User: The target is the GpW protein from Hyphomicrobiales, possibly one domain of it: MSVDWTNPCARAAALRTAYFELLSGAGEVSIRHRSGETDREVSFAASDLGRLRQEMQSAEDACLVVSGRAPIRRRGSISAGRM
The starting antibody Fv, VH then VL, is: VH: QVQLVQSGAEVKKPGSSVKVSCKASGGSFDDYLIGWVRQAPGQGLEWVGSVAPLLNMTNYARKFQGRVTITADKSSNIAYMELTSLRFEDTAVYYCARVFEHARISSSGPSGIIFDVWGQGTTVTVSS VL: QSALTQPPSASGSPGQSVTISCTGTYNDVERLYSVSWYQQHAGKVPKLMIFEDSKRPSGVPDRFSGSKSGNTASLTVSGLQAEDEADYYCSSRGSSDDLLVFGGGTKLTVL

A model of the two together, with the target as the first chain:
């Protein structure tokens, strides 16, 4: 079932699920999505985790806006520990 | 460096429930999973489940589904594991642990859940 | 339905090398995913020693090495020292329902 990519809340939910799967050790995740007449599939690998987070947060902010709420102020936690 | 500090030991009766906490200090949970692993006396390690605090999404080991609830409060950097309908075999040390970020950056293919920072453990004793 | 089988014990004398195996019991269509190894001294919390089959976190001596071939992973401890006496656990991703499984553990004794 493809995700309606023009709906920011649907997009945010799909991106959250993909992000969770990558956090949980999946090697690759895919989202089938639709924008009007176009049906596409996008894939994310572990190396895409940072970009996926940014897209997820952007979609979450867009979802809040269409719901009448303020976007989340983002000061990204310093998340990367390096070994 | 992130440190995980867990709540103190618990003694519980069969049929009751326990809720163990795990607080992160020196960093944030936001971009990681927090996992729960237990170890019964003289036994090996057993995965219970995990939570992504940023997403408030969880996975539970099949053995514990229906009895375990794992939650997180990202504003306080505390994760919780609640286990209900306690049995004698639930007597164990319960660890929280953080997923190792470096493994996710690797280009060497699929990587599983890997824990690099562990809490000190919380002993839960189920006794009549 | 996946399981990781380890020998319950292993031993060696100081200066020798010891290898601990970890064998997956997956069905024929799946391979053993990335393997990690944890060291646990008595009364202590586990410590990550090897990840992604063969990589060492910072601070782990290079006398600890990991490998994987087919459905079997191995942890080799060379130049065995008294402080290496501990329990060792392999871990990997399980079936689609269980995202993490541990081997039963191997008690390494330094003679």
């Amino acid at each position: 079932m493809s995700v309606d990519w023009t709906n920011p809340c649907a997009r945010a939910a799909a991106l959250r699920t993909a992000y969770f799967e990558l956090l949980s050790g999946a090697g690759e995740v895919s989202i089938r999505h639709r924008s009007g007449e176009t049906d596409r599939e996008v894939s994310f690998a572990a190396s895409d985790l940072g970009r996926l987070r940014q897209e997820m947060q952007s979609a979450e902010d867009a979802c809040l806006v269409v719901s009448g709420r303020a976007p989340i102020r983002r000061r990204g936690s310093i998340s990367a520990g390096r070994m | 460096q992130v440190q995980l500090v867990q709540s103190g030991a618990e003694v519980k009766k069969p049929g009751s429930s326990v809720k163990v906490s795990c607080k992160a200090s020196g960093g944030s949970f936001d971009d990681y999973l927090i996992g729960w692993v237990r170890q019964a006396p003289g036994q090996g390690l057993e995965w219970v489940g995990s939570v992504a605090p940023l997403l408030n999404m969880t996975n539970y080991a099949r053995k514990f589904q229906g009895r375990v609830t794992i939650t997180a409060d990202k504003s306080s950097n505390i994760a919780y594991m609640e286990l209900t309908s306690l049995r004698f075999e639930d007597t164990a040390v319960y660890y929280c642990a953080r997923v190792f970020e470096h493994a996710r950056i690797s280009s060497s293919g699929p990587s599983g859940i890997i824990f690099d920072v562990w809490g000190q453990g919380t002993t839960v004793t189920v006794s009549s | 339905q996946s399981a990781l089988t380890q020998p319950p014990s292993a031993s060696g004398s100081p200066g020798q090398s010891v290898t601990i195996s970890c064998t997956g019991t997956y069905n024929d269509v799946e391979r053993l995913y990335s393997v990690s190894w944890y060291q646990q001294h008595a009364g202590k919390v586990p410590k990550l020693m090897i990840f992604e089959d063969s990589k060492r976190p910072s601070g782990v001596p290079d006398r600890f090495s990991g490998s994987k071939s087919g459905n079997t992973a191995s942890l080799t401890v060379s130049g065995l020292q008294a402080e290496d006496e501990a329990d060792y656990y392999c871990s990997s991703r399980g079936s689609s329902d269980d995202l993490l499984v541990f081997g039963g553990g191997t008690k390494l004794t330094v003679l």
Nothing here was measured in a laboratory; structures and binding effects alike are computational predictions.
Counting residues in sequence along each chain, the first mutant is R93S in VL. Arg93 is in CDR-L3 and only grazes the target's Gly25 and Ala26. What does the replacement do?

Expert: Computed binding goes down, so the starting design remains the working design. The mutant's placement on the target is too uncertain to read new contacts from. A likely reason is that serine is shorter than arginine and uncharged, so it loses reach at this loop.

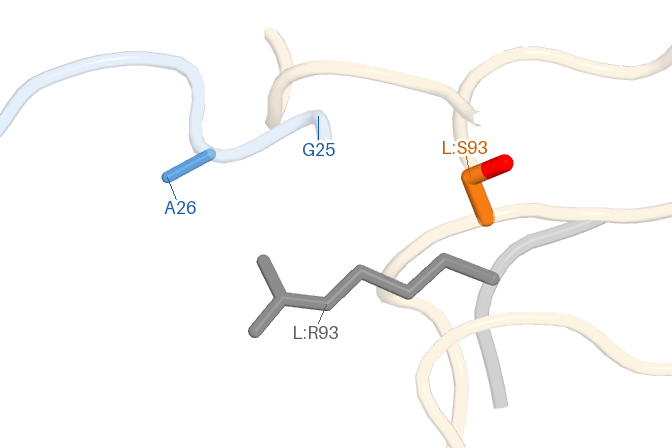
R93S in VL, laid onto the earlier pose, with the old side chain gray, the new one orange and the target's Gly25 and Ala26 blue. Each close-up shows one of several predicted models, with close polar atoms joined by dashes; a bond that most other predictions lack is treated as absent in the text.

User: Next is S28R + L33Y in VH, both in CDR-H1. Ser28 has no lasting contact, while Leu33 rests against the target's Leu23 and Ser24. How does this pair fare?

Expert: The pair is predicted to destabilize the complex, and neither replacement is kept. Again the modelled pose can't be trusted, so the new side chains' contacts are unknown. Tyrosine is bulkier and more polar than leucine, which may suit the spot beside Leu23 poorly, but the pair doesn't show which replacement does the harm.

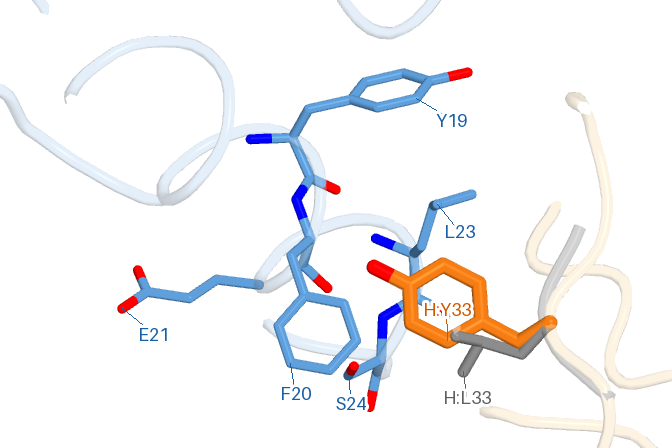
L33Y in VH, laid onto the earlier pose, with the target's Tyr19, Phe20, Glu21, Leu23 and Ser24.

User: What about Y32S + T58Y in VH? Tyr32, in CDR-H1, brushes the target's Leu23; Thr58, in CDR-H2, brushes its Phe20.

Expert: With both in place, the modelled interface deteriorates, and the working design stands. No dependable contacts can be listed for Ser32 or Tyr58. Serine gives up tyrosine's aromatic bulk near Leu23, a plausible cost, though Tyr58 could be to blame as well.

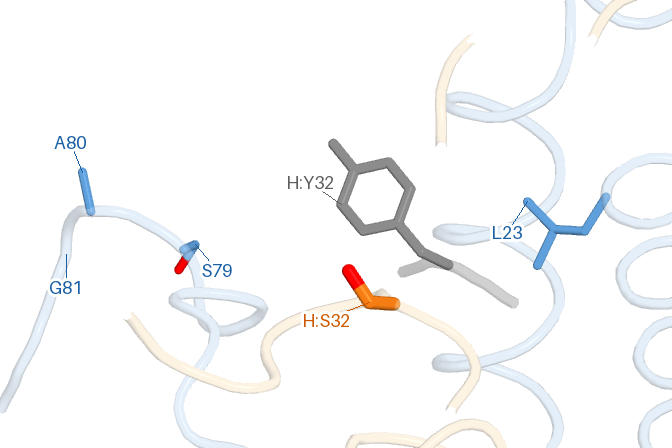
Y32S in VH, with the target's Leu23, Ser79, Ala80 and Gly81.

User: Now a single replacement in CDR-H3: S111E in VH. Ser111 lies lightly against the target's Gly25. Does glutamate work there?

Expert: Computed binding goes down, and Ser111 stays. Where the mutant would sit is unclear. Glutamate is larger than serine and charged, and a glycine offers its side chain no partner, which may be why it fits badly.

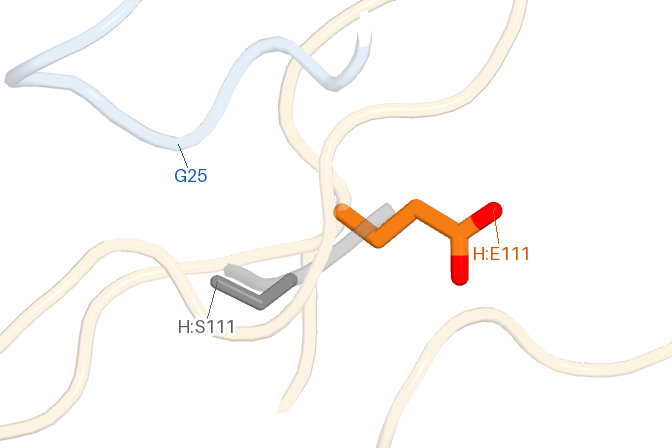
S111E in VH, laid onto the earlier pose, with the target's Gly25.

User: Consider N59L + I105R in VH. Asn59, in CDR-H2, rests against the target's Phe20. Ile105, in CDR-H3, has no steady partner on the target.

Expert: Computed binding is essentially unchanged, so the pair is not carried forward. Leu59 keeps the contact with Phe20, and Arg105 grazes the target's Gly25 and Gly27. The pose shifts too: Met57 reaches the target's Met56, Thr58 gains a hydrogen bond from its backbone to Arg16, and Val99 meets Ser24. In exchange, Asp31 loses its salt bridge with the target's Arg53, and Leu55 loses its backbone hydrogen bond to Arg16. These gains and losses may simply offset each other.

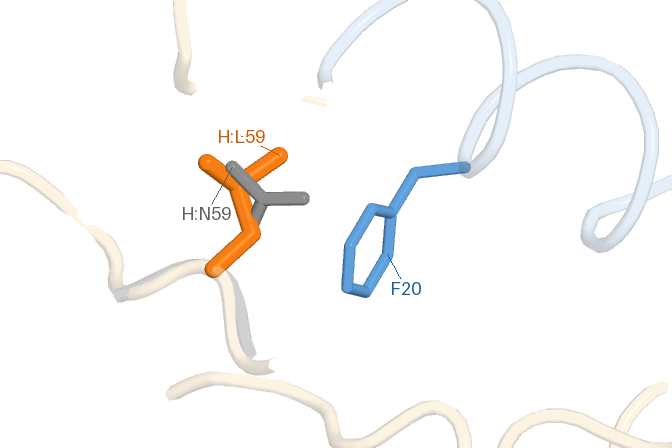
N59L in VH, with the old binder laid onto the new pose, beside the target's Phe20.

User: D30G + E101V in VH removes two acidic side chains, one in CDR-H1 and one in CDR-H3. Neither Asp30 nor Glu101 has a steady target contact. What is the effect?

Expert: The complex is predicted to be destabilized, and both acids stay. The mutant has no reliable pose, and since neither old residue holds the target, the contacts don't explain the loss.

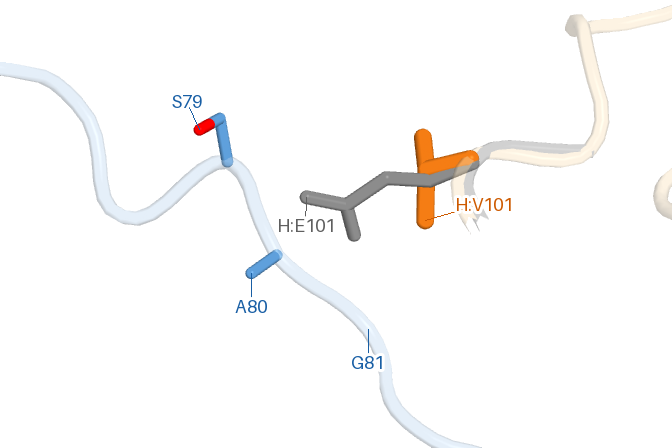
E101V in VH, laid onto the earlier pose, with the target's Ser79, Ala80 and Gly81.

User: S28N + T58D in VH returns to two familiar positions. Ser28 is still without a lasting contact, and Thr58 still brushes the target's Phe20.

Expert: The modelled interface deteriorates, leaving the working design as it was. The new contacts can't be determined. A charged aspartate is a poor match for the aromatic ring of Phe20, which may contribute, but Asn28 is not ruled out.

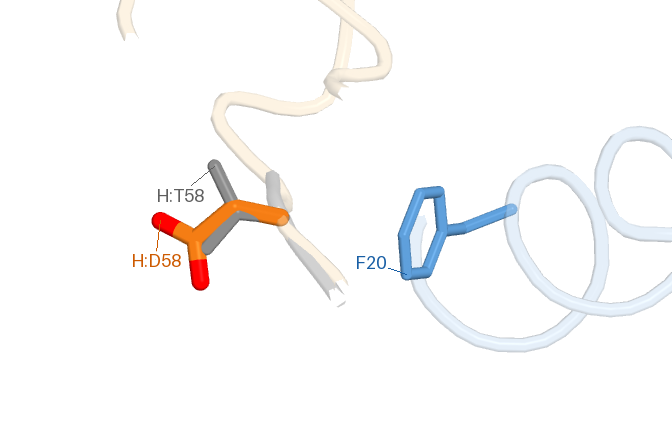
T58D in VH, laid onto the earlier pose, with the target's Phe20.

User: N59P in VH tests position 59 on its own. Asn59 lies against the target's Phe20. Can proline take over?

Expert: Computed binding goes down with this replacement, so Asn59 remains. The prediction doesn't settle on a trustworthy arrangement. Proline restricts the backbone, and that stiffness may disturb the CDR-H2 loop.

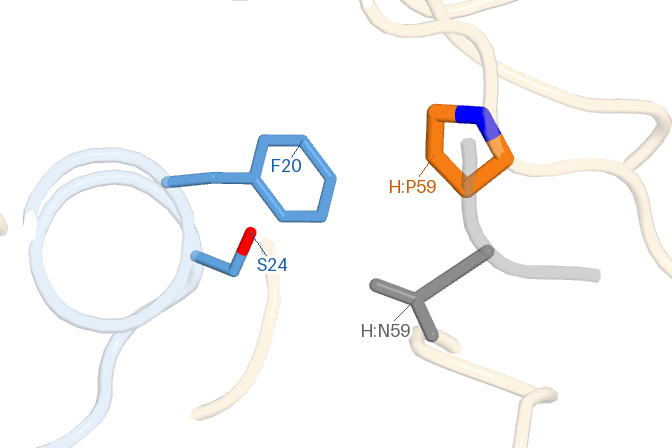
N59P in VH, with the target's Phe20 and Ser24.

User: D30E in VH keeps the negative charge but lengthens the side chain. Asp30 has no steady contact. Does the extra length matter?

Expert: Here the modelled interface improves by a large margin, and Glu30 is carried forward into a new working design. Glu30 now comes near the target's Arg53. The pose also shifts, and the side chain of VL Arg93 forms a hydrogen bond with the backbone of Ser24. The likely reason is that the longer acid brings its negative charge closer to positive Arg53.

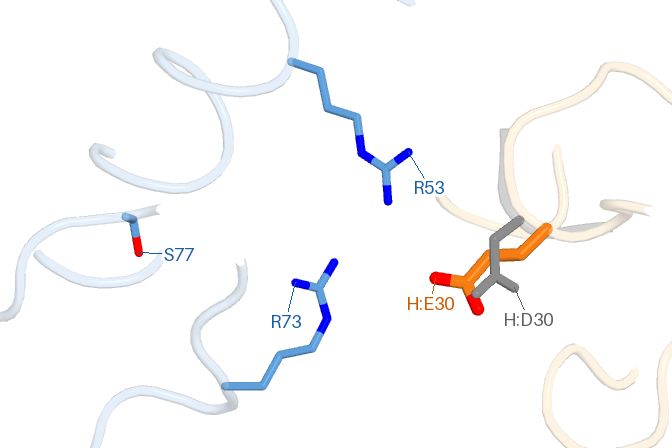
D30E in VH, with the target's Arg53, Arg73 and Ser77.

User: On that working design, R104Q in VH replaces a CDR-H3 arginine that rests against the target's Leu49. What follows?

Expert: The mutant is predicted to destabilize the complex, so Arg104 stays for now. Yet Gln104 touches both Leu23 and Leu49 of the target, one residue more than before. The contacts therefore don't account for the drop.

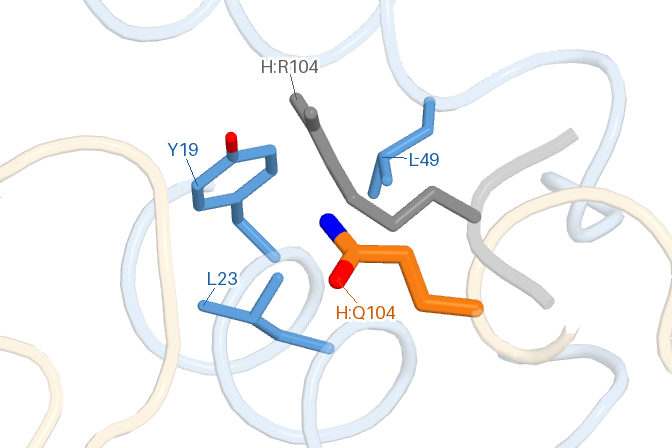
R104Q in VH, with the target's Tyr19, Leu23 and Leu49.

User: Then comes E101N in VH + P57L in VL. Glu101 is in CDR-H3 and Pro57 in CDR-L2, and neither holds the target steadily.

Expert: There is no real change in computed binding, and the pair is not adopted. Asn101 and Leu57 still have no steady contact. Elsewhere, VH Glu30 forms a full salt bridge with the target's Arg53, and VL Leu99 settles against Ser24. Those additions look favorable, so the contacts don't explain why the result stays flat.

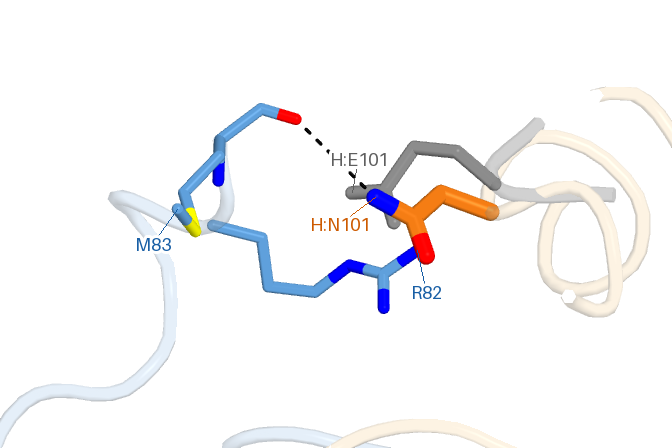
E101N in VH, with the target's Arg82 and Met83.

User: F100V in VH + R31K in VL also changes residues without steady target contacts, Phe100 in CDR-H3 and Arg31 in CDR-L1. Is there an effect?

Expert: Yes: computed binding goes up, and both replacements join the working design. Neither Val100 nor Lys31 touches the target steadily, but VH His102 now meets Leu49 and VH Ile105 meets Ala46. Valine is smaller than phenylalanine, which may let CDR-H3 settle differently. Still, the pair doesn't show which replacement matters.

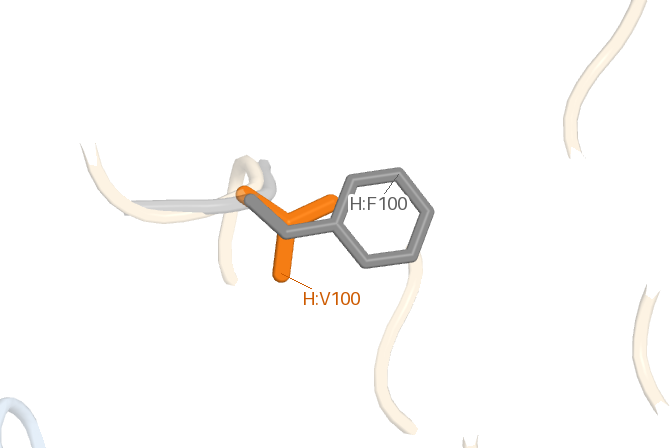
F100V in VH, where no target residue is close enough to be drawn.

User: P110G + I113E in VH alters CDR-H3 twice. Pro110 skims the target's Gly25, Ala26 and Gly27, while Ile113 rests against Ser24. How does the updated design take it?

Expert: Badly: the modelled interface deteriorates sharply, and both original residues stay. No credible set of new contacts emerges. Glutamate swaps a greasy side chain for a charged one, a probable liability, though the more flexible Gly110 may share the blame.

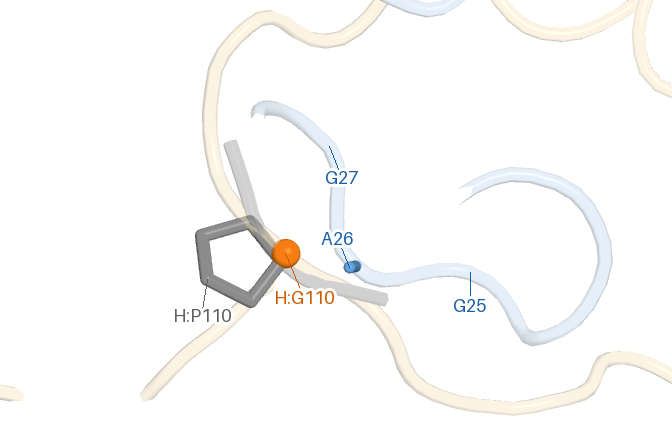
P110G in VH, with the target's Gly25, Ala26 and Gly27.

User: L55Y in VH + L99F in VL introduces two aromatic rings. VH Leu55, in CDR-H2, lies against the target's Arg16, Tyr19, Phe20 and Met56, and its backbone hydrogen-bonds to Arg16. VL Leu99, in CDR-L3, just reaches Ser24.

Expert: Computed binding goes down, and the two leucines are retained. Tyr55 keeps Arg16 and Met56 and adds Glu60, but loses Tyr19, Phe20 and the backbone hydrogen bond. Phe99 does reach Phe20 and Ser24, while VL Arg93 loses its hydrogen bonds to the backbones of Ser24 and Gly25. Tyrosine is larger and more polar than leucine, so it may fit this greasy patch less well; the separate effects remain unknown.

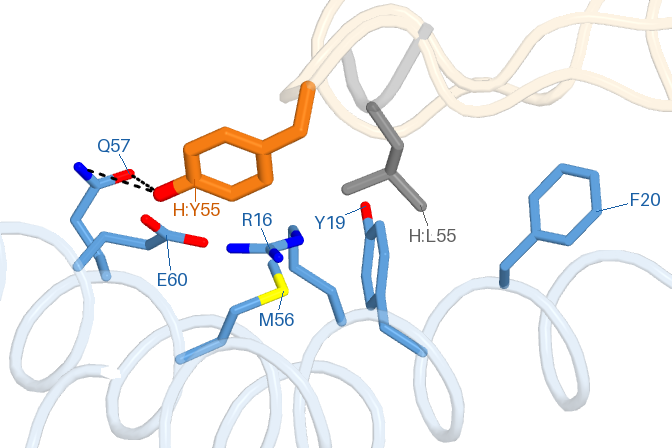
L55Y in VH, with the target's Arg16, Tyr19, Phe20, Met56, Gln57 and Glu60.

User: What does S108L in VH + L99V in VL do? Ser108, in CDR-H3, grazes the target's Gly27 and Glu28, and VL Leu99 lightly touches Ser24.

Expert: This mutant is predicted to destabilize the complex strongly, so neither replacement is kept. Its binding pose is unresolved. Leucine puts a bulky, greasy group where a small polar one sat near charged Glu28, which may be unfavorable, but Val99 can't be cleared of blame.

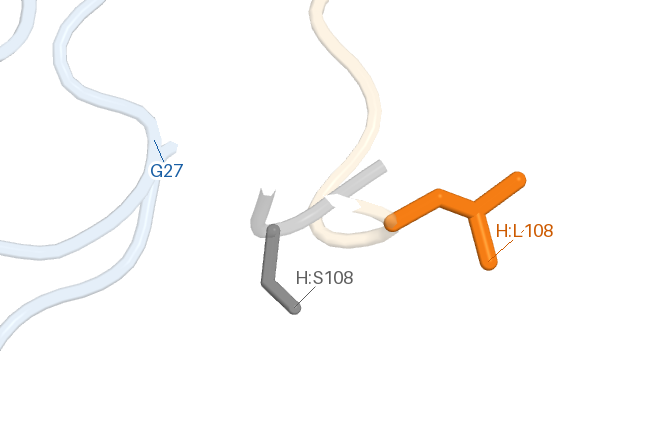
S108L in VH, laid onto the earlier pose, with the target's Gly27.

User: V99L in VH is a milder-looking replacement, from one greasy side chain to a slightly larger one. Val99, in CDR-H3, makes slight contact with the target's Leu23.

Expert: Even so, computed binding goes down by a wide margin, and Val99 stays. The model offers no firm pose for Leu99. Greasiness is preserved, so the added size is the likelier problem.

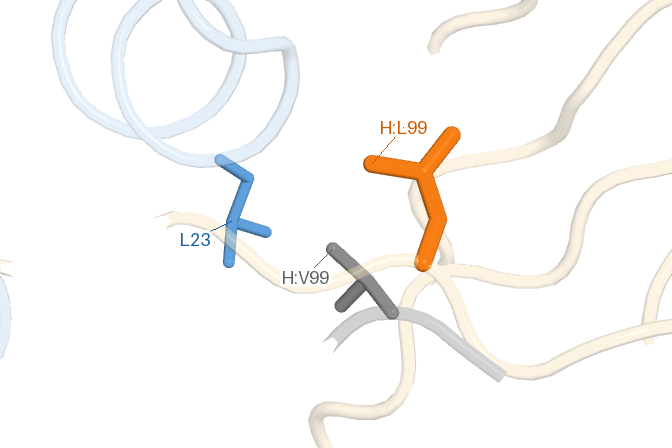
V99L in VH, laid onto the earlier pose, with the target's Leu23.

User: E101N + R104Q in VH brings together two replacements already seen apart. In the current working design, neither Glu101 nor Arg104 has a steady target contact.

Expert: Together, they improve the modelled interface, and both are carried forward. Asn101 grazes the target's Leu49, while Gln104 has no steady contact. As the pose shifts, VH Leu33 meets Ser24, Met57 meets Arg16 and His102 meets Gly25; contacts from His102 to Leu49, Ile105 to Ala46 and Ile113 to Ser24 are lost. This mix doesn't explain the gain. R104Q alone did worse in an earlier background, so its effect seems to depend on its surroundings.

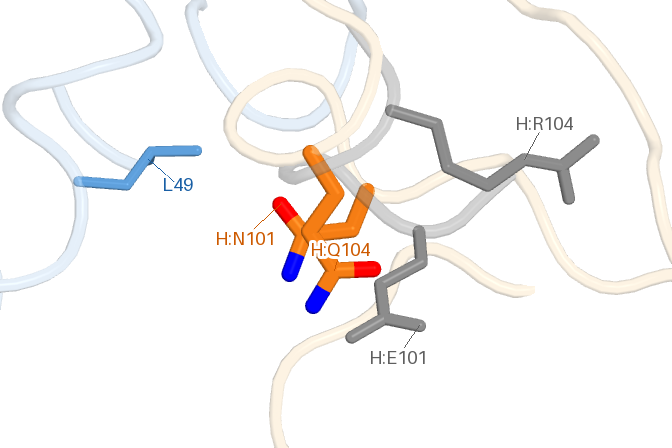
E101N + R104Q in VH, with the target's Leu49.

User: And N59W + I113Q in VH? Asn59 rests against the target's Phe20, and Ile113 now only skims Ser24.

Expert: The modelled interface deteriorates greatly, and the working design is unchanged. Contacts for Trp59 and Gln113 can't be assigned with any confidence. Tryptophan is far larger than asparagine and may crowd the site, but polar Gln113 could also be responsible.

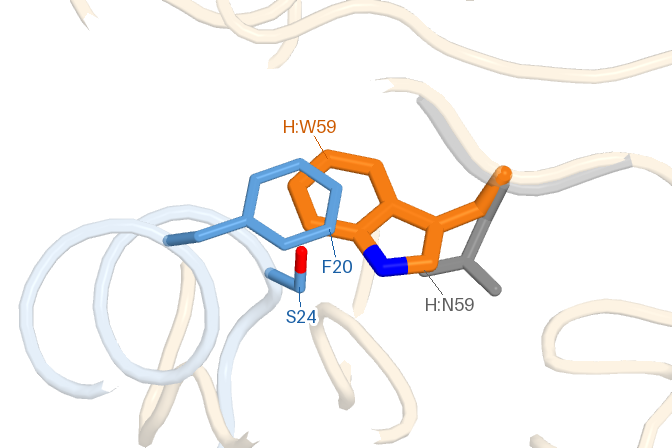
N59W in VH, laid onto the earlier pose, with the target's Phe20 and Ser24.

User: Which design is best overall, and what does it change?

Expert: The best is the working design with D30E, F100V, E101N and R104Q in VH and R31K in VL. Its computed binding is far better than the starting design's, though its predicted interface is only moderately certain. The sequences are: VH: QVQLVQSGAEVKKPGSSVKVSCKASGGSFEDYLIGWVRQAPGQGLEWVGSVAPLLNMTNYARKFQGRVTITADKSSNIAYMELTSLRFEDTAVYYCARVVNHAQISSSGPSGIIFDVWGQGTTVTVSS VL: QSALTQPPSASGSPGQSVTISCTGTYNDVEKLYSVSWYQQHAGKVPKLMIFEDSKRPSGVPDRFSGSKSGNTASLTVSGLQAEDEADYYCSSRGSSDDLLVFGGGTKLTVL

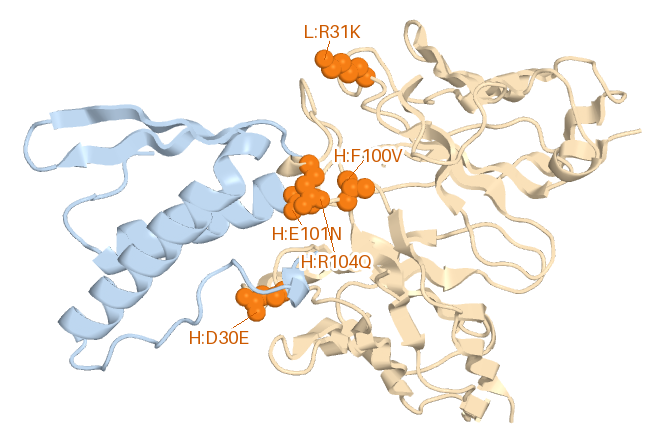
The whole final complex, with the target pale blue, the binder pale orange and the side chains that differ from the start as orange spheres.

User: So what does this target want from a binder?

Expert: The predictions favor an acidic edge beside a greasy center. In VH CDR-H1, Glu30 and Asp31 both form salt bridges with the target's Arg53. At position 30 the longer acid is favored over aspartate, while glycine appears only in a losing pair.

The center is mostly CDR-H2. Ala52, Leu54, Leu55 and Met57, helped by Leu33 from CDR-H1, cover Phe20, Tyr19, Met56 and the side chain of Arg16. Medium-sized greasy side chains suit this surface. Tyrosine at 33 or 55 appears only in losing pairs, so the case against it is suggestive. Asn59 also rests on Phe20: leucine there is tolerated within a neutral pair, proline alone is unfavorable, and tryptophan is doubtful.

CDR-H3 needs a close fit around the target's Leu23 to Gly27. The His102 side chain hydrogen-bonds to the backbone of Leu23, and Ser111 and Gly112 pair with Gly25 backbone to backbone. The predictions favor keeping Ser111 small and uncharged and Val99 no larger than valine. At 113, isoleucine looks safer than glutamate or glutamine, though both were tried only in pairs. In VL, Arg93 is worth keeping over serine.

Residues away from the target can matter too, as the gains with changes at VH 100, 101 and 104 and VL 31 suggest, but their separate contributions are unresolved. Ala52, Leu54, Met57, Asp31, His102 and Gly112 were never varied, so their importance is inferred from contacts alone.